# Mutating a helical minibinder against FlgN

The target was the flagellar protein FlgN from a Nitrospirota bacterium, possibly a single domain of it. Its binding site ran along several helices and a loop, where hydrophobic side chains lay among charged ones.

Target sequence: MKRLESLIEILIAQKKLYSQLLTCSETLSAAISSGSDSDQFVPTMVERDAIMGKLGAGDEKIGALLASPENRDLLENERVDKLRKEIIAIVEEIKNTTGELIEAARQAKKEVADELGSLNDGRKTVAGYGKAVRPVYAKFIDFKH

Starting binder, 63 residues with two helices: MISKKVLKAFLKQLKFVLKRLLRFYSRFAGSGKSSKEFKEYYRKARKDLRKQLKEAEKFLKSL

Every complex described here was modeled, and every binding outcome was predicted from those models rather than measured. Each variant was built on the incumbent, the best design up to that point, and compared with it.

## R27G

Binder R27, in the first helix, only grazed target D59, E60 and G63. With R27G, the modeled complex seemed just as tightly bound, and the incumbent stayed. The glycine made no lasting contact, and the pose shifted: binder F24 left target Y18, while binder F16 reached target Y137. The arginine had probably contributed little.

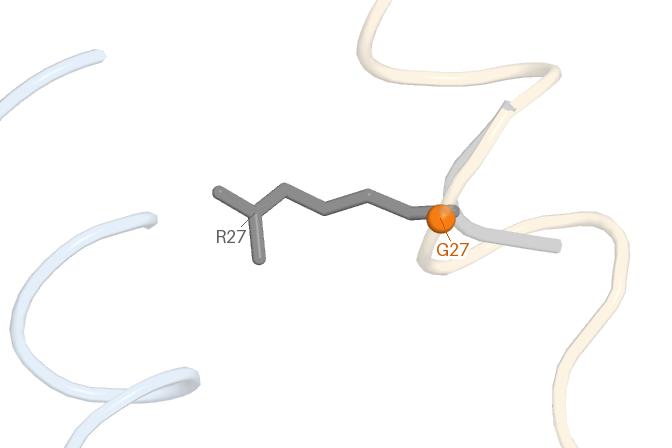
R27G, with the old binder laid onto the new pose and no target residue near enough to draw; close-ups show old side chains in gray, new ones in orange and target residues in blue. Here and below, any dashes link polar atoms that lie close in one sampled model; the text counts only contacts that most of the models share.

## F10L and F38E

In the first helix, binder F10 packed against target I32, F41, M45, L101 and A105; in the second, F38 rested on target K85. The variant's predicted binding was superior, and it became the incumbent.

L10 touched the hydrophobic patch only lightly, E38 formed a salt bridge with target K85, and binder M1 gained backbone hydrogen bonds to target S36 and S38. A carboxylate may have suited the lysine better, or the smaller leucine may have let the N-terminus settle. Neither mutation was tested alone.

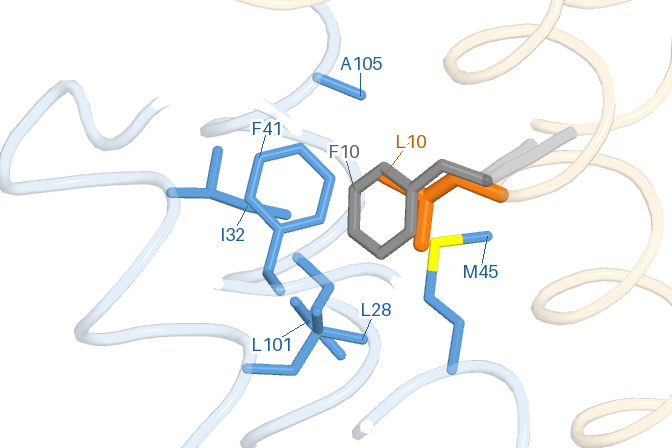
F10L with target L28, I32, F41, M45, L101 and A105.

## Q52I

Binder Q52, in the second helix, brushed target K95, T98, G99 and I102. Once Q52I was in the sequence, expected affinity was unchanged, and the mutation was set aside. The isoleucine packed on target K95, but leaning on a flexible lysine apparently offered no advantage.

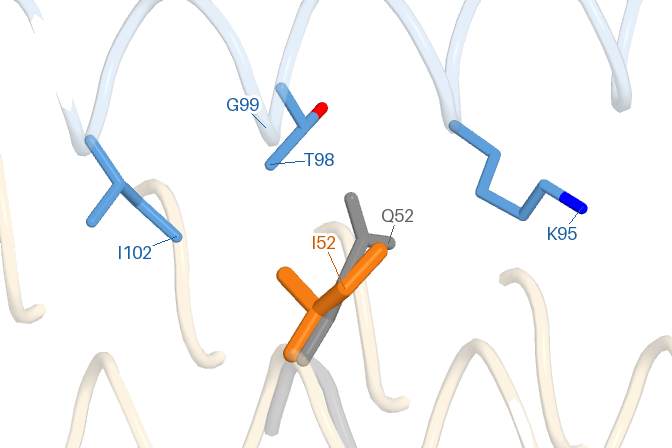
Q52I with target K95, T98, G99 and I102.

## R20N and F24V

Along the first helix, binder R20 packed on target M52 and formed a salt bridge with D59, while binder F24 lay against target I87, I88 and V91. With both mutations, the complex seemed to hold equally well in the model, so the incumbent remained.

N20 kept target M52 and hydrogen-bonded to Y18, which V24 also touched. Binder Y25 and F28 picked up target I88, perhaps compensating for the missing ring.

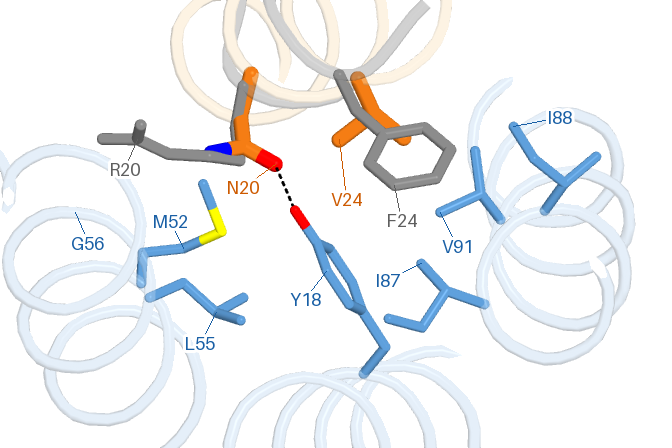
F24V and R20N with target Y18, M52, L55, G56, I87, I88 and V91.

## I2V and L11A

Binder I2, in the N-terminal loop, packed on target F41 and A108, and binder L11 barely reached target A105. Predicted binding was indistinguishable from the incumbent's, and neither mutation was kept. V2 preserved both contacts, A11 had no steady partner, and binder M1 lost its backbone bond to target S36. Neither position seemed to need its full bulk.

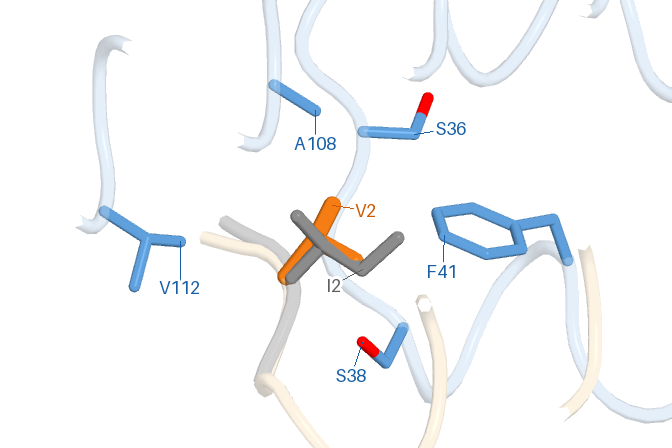
I2V with target S36, S38, F41, A108 and V112.

## L7V

Binder L7, early in the first helix, packed against target A105 and K109. With valine in its place, computed affinity was lower, and leucine was retained.

V7 scarcely reached target A105, and binder M1 lost backbone bonds to target S36 and S38. Valine is shorter and less comfortable in a helix, and either property could have loosened this end of the interface.

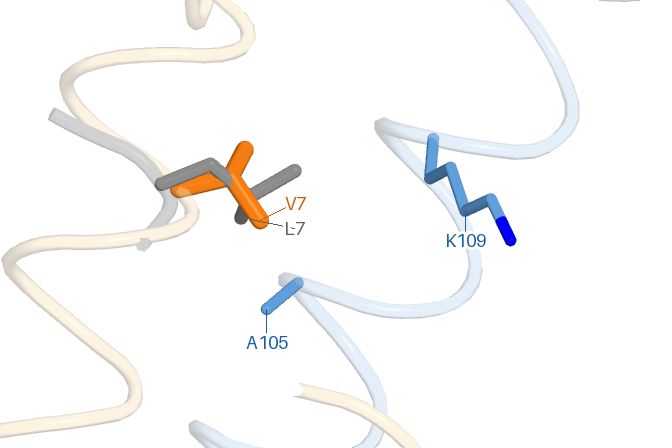
L7V with target A105 and K109.

## F24A, F28W, S31A and K33G

Binder F24 contacted target I87, I88 and V91, and binder F28 contacted target L75 and R84. In the following loop, S31 touched target R84 and K33 touched target D81. With all four mutations, the modeled complex seemed no tighter or looser, and the incumbent stood.

A24 retained only target V91, W28 spread across target L11, R84 and I88, and the loop residues made just glancing contacts. The larger ring at 28 may have offset the loss at 24.

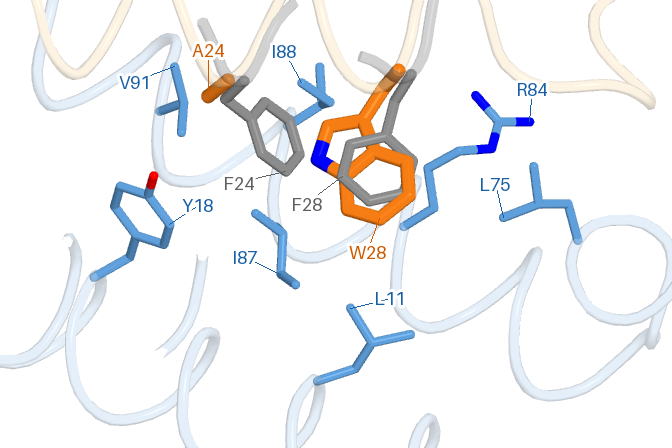
F28W and F24A with target L11, Y18, L75, R84, I87, I88 and V91.

## L10R, L49M, E55K and F59L

Binder L10 lightly touched target L28, I32, M45 and A105. In the second helix, L49 packed on target K95, E55 grazed target R106, and F59 covered target A105, R106 and K109. The variant matched the incumbent in predicted binding and was not adopted.

R10 packed on target F41 and M45, M49 kept target K95, and L59 held only target R106. K55 formed a salt bridge with target E103 but sat near the like-charged R106, and binder M1 lost its bonds to the target loop. Gains and losses may have canceled.

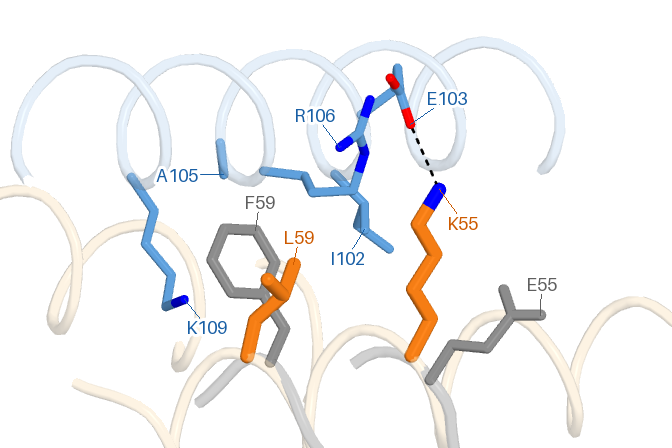
F59L and E55K with target I102, E103, A105, R106 and K109.

## L14Y and L63N

Binder L14, midway along the first helix, packed on target T98, L101 and I102, and the C-terminal L63 rested on target K109. Once both mutations were in, expected affinity was far lower, and they were discarded.

The pose shifted. Y14 lay against target K95, T98, G99 and I102, N63 had no steady contact, and binder M1 lost its bonds to target S36 and S38. The tyrosine may have been too bulky to fit, though the lost terminal packing could also have mattered.

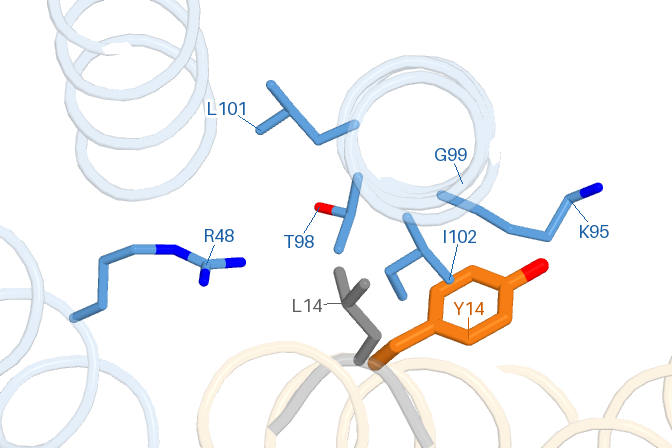
L14Y with target R48, K95, T98, G99, L101 and I102.

## Q13N and F28W

Binder Q13 hydrogen-bonded to target R48, D49 and the backbone of M45, while binder F28 packed on target L75 and R84. With these mutations, the modeled complex seemed as tightly bound as before, leaving the incumbent in place.

N13 reproduced the hydrogen bonds, suggesting that the amide mattered more than its reach. W28 added target L11, while binder M1 lost backbone bonds to the target loop.

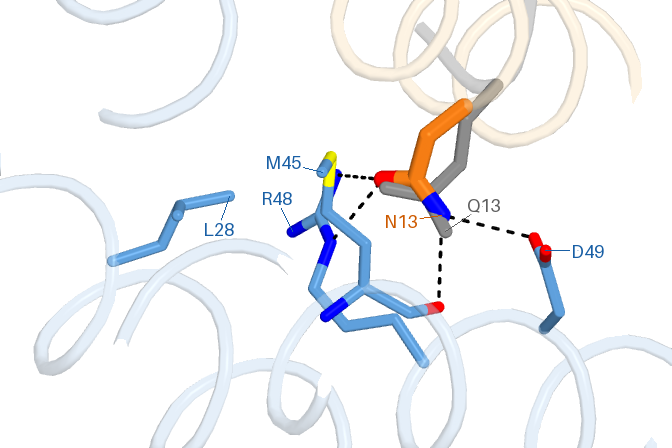
Q13N with target L28, M45, R48 and D49.

## V17I and R20K

Binder V17 and R20 both packed on target M52, and R20 also paired with target D59. The variant's computed binding could not be told apart from the incumbent's, and it was dropped. Both new residues kept target M52, but K20 made no salt bridge. As with R20N, the pairing with D59 appeared dispensable.

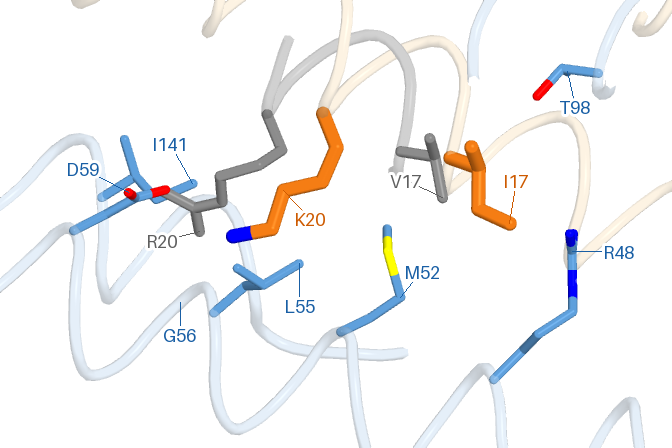
R20K and V17I with target R48, M52, L55, G56, D59, T98 and I141.

## S31L

Binder S31, in the loop between the helices, lay against target R84. With leucine there, predicted affinity was higher, and this variant became the incumbent.

L31 packed on target L66 and L75, and the backbone of binder K33 gained a hydrogen bond to target R84. Leucine probably covered a hydrophobic patch that serine, or the alanine tried earlier, was too small to use well.

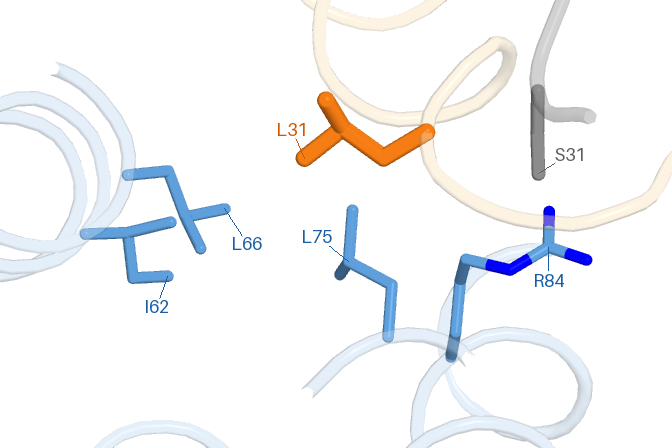
S31L, with the old binder laid onto the new pose, beside target I62, L66, L75 and R84.

## L18F

Binder L18, in the first helix, packed on target T98 and I102. With L18F, the modeled complex seemed more loosely bound, so leucine stayed.

F18 touched the same residues, but elsewhere binder R20 left target L55, binder K33 lost its bond to target R84, and binder A45 left target K95. The rigid ring may have fitted poorly and disturbed the surrounding packing.

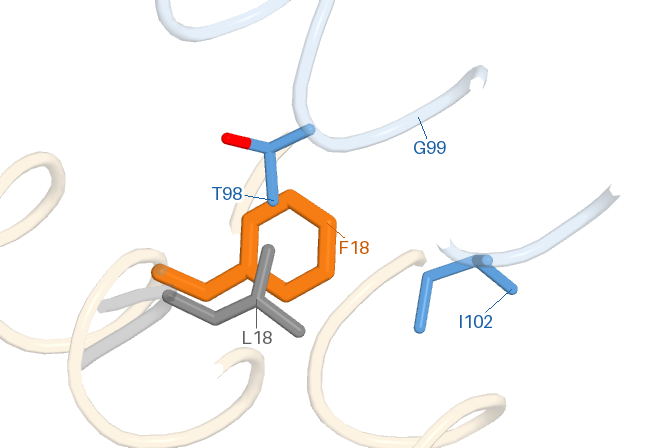
L18F with target T98, G99 and I102.

## M1H, F16K, F28W and D48E

Binder M1 skimmed target G35 through S38, and binder F16 packed on target M52. Binder F28 contacted target L11, R84 and I87, and binder D48 paired with target K95. Predicted binding was level with the incumbent's, and none of the mutations was carried forward.

H1 made backbone hydrogen bonds to target G35, S36 and S38, while K16 only brushed target D49 and M52. W28 moved to target D59 and I62, and E48 preserved the salt bridge. The new contacts apparently brought no net benefit.

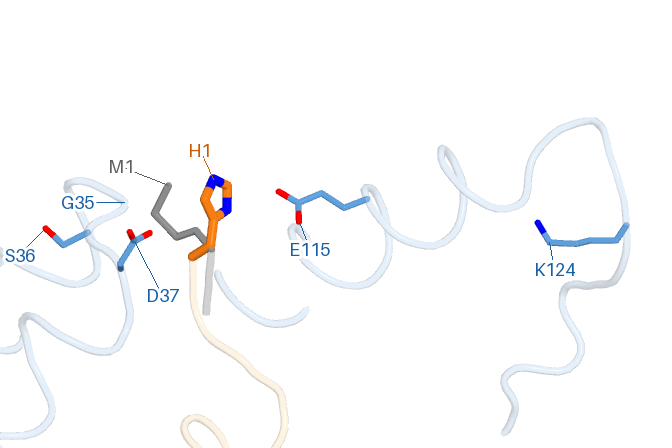
M1H with target G35, S36, D37, E115 and K124.

## L18K

Binder L18 still rested on target T98 and I102. Once lysine replaced it, expected affinity was far lower, and the mutation was rejected.

K18 reached the same residues, so contacts alone did not explain the drop. Its charge gained no salt bridge and may have been costly to bury. Together with L18F, this suggested a need for both leucine's shape and its nonpolar character.

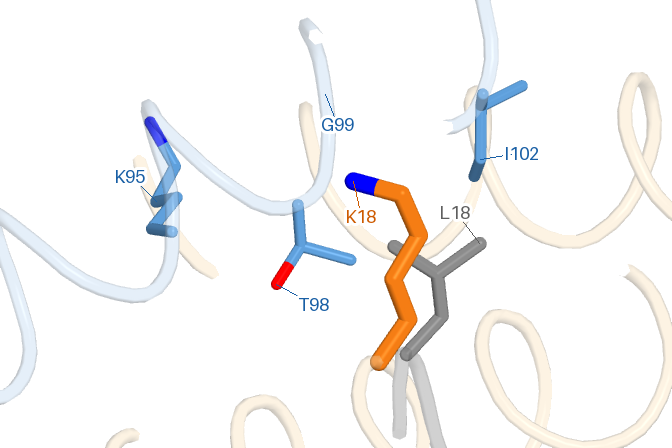
L18K with target K95, T98, G99 and I102.

## K4R, L14D, F16K and F59I

Binder K4 had no steady partner, L14 packed on target L101 and I102, F16 on target M52, and F59 on target A105, R106 and K109. With the four mutations, the modeled complex seemed more tightly bound, and the variant took over as incumbent.

D14 formed a salt bridge with target R48 while still touching L101, and K16 formed one with target D49 while keeping M52. R4 packed on target V112, I59 retained target R106 and K109, and binder M1 and I2 gained backbone bonds to the target loop. Matching the adjacent target charges plausibly helped, but no mutation was isolated, and F16K had appeared earlier in a variant with no gain.

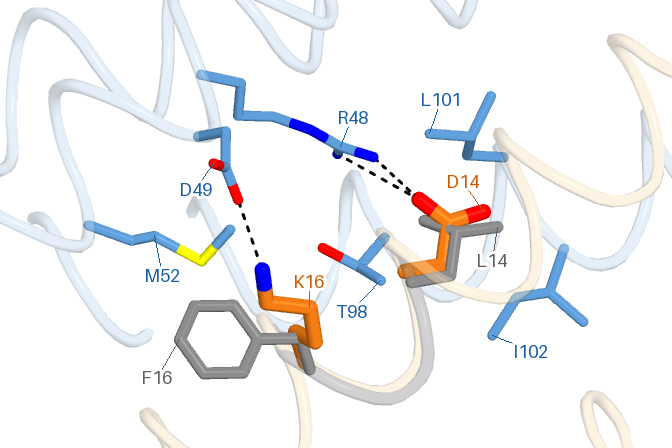
L14D and F16K with target R48, D49, M52, T98, L101 and I102.

## M1H

Binder M1 now bonded through its backbone to target G35 and D37 and packed on target E111, V112 and E115. The variant's predicted binding was indistinguishable from the incumbent's, so methionine remained. H1 kept the bond to target D37 and hydrogen-bonded to E111, perhaps an even exchange for the lost packing.

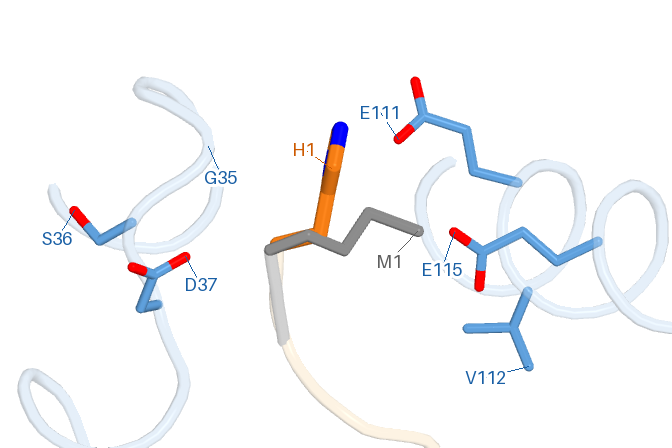
M1H with target G35, S36, D37, E111, V112 and E115.

## The resulting design

The best design carried K4R, F10L, L14D, F16K, S31L, F38E and F59I. It was predicted to bind far better than the start, with a confidently modeled interface, although binder E38 no longer showed its salt bridge to target K85.

Final binder: MISRKVLKALLKQDKKVLKRLLRFYSRFAGLGKSSKEEKEYYRKARKDLRKQLKEAEKILKSL

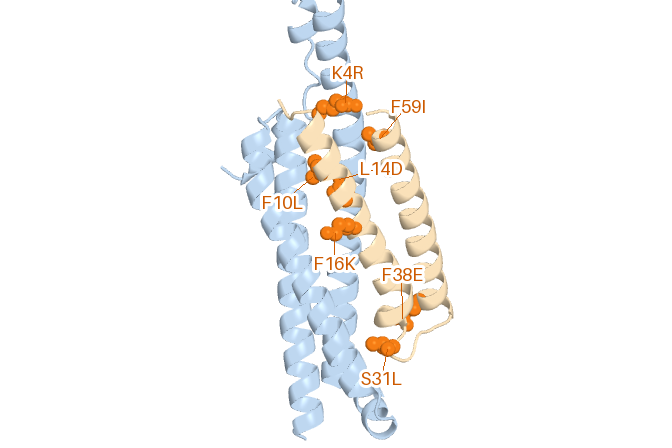
The whole final complex, with the target in pale blue, the binder in pale orange and side chains that differ from the start as orange spheres.

## What the predictions favored

The binder's first helix carried much of the interface. Single mutations gave the clearest guidance: the predictions favored leucine at binder position 7 against target A105 and K109, at 18 against target T98, and at loop position 31 beside target L75. Valine at 7 and phenylalanine or especially lysine at 18 were changes to avoid, as was L14Y combined with L63N.

With less certainty, they favored complementary charges around target R48 and D49, supplied by binder D14 and K16 alongside an amide at 13. Binder L10 covered target F41 and M45, the rings at 24 and 28 covered the patch around target I87, and the N-terminal backbone bonded to the target loop. On the second helix, binder D48 and E55 paired with target K95 and R106, and an aliphatic residue sufficed at 59.

Binder positions 1, 20, 27 and 52 tolerated the replacements tried, and F24 could shrink in the combinations tested. Neither histidine at 1 nor the variants with tryptophan at 28 improved predicted binding, so extra contacts or bulk were not enough by themselves.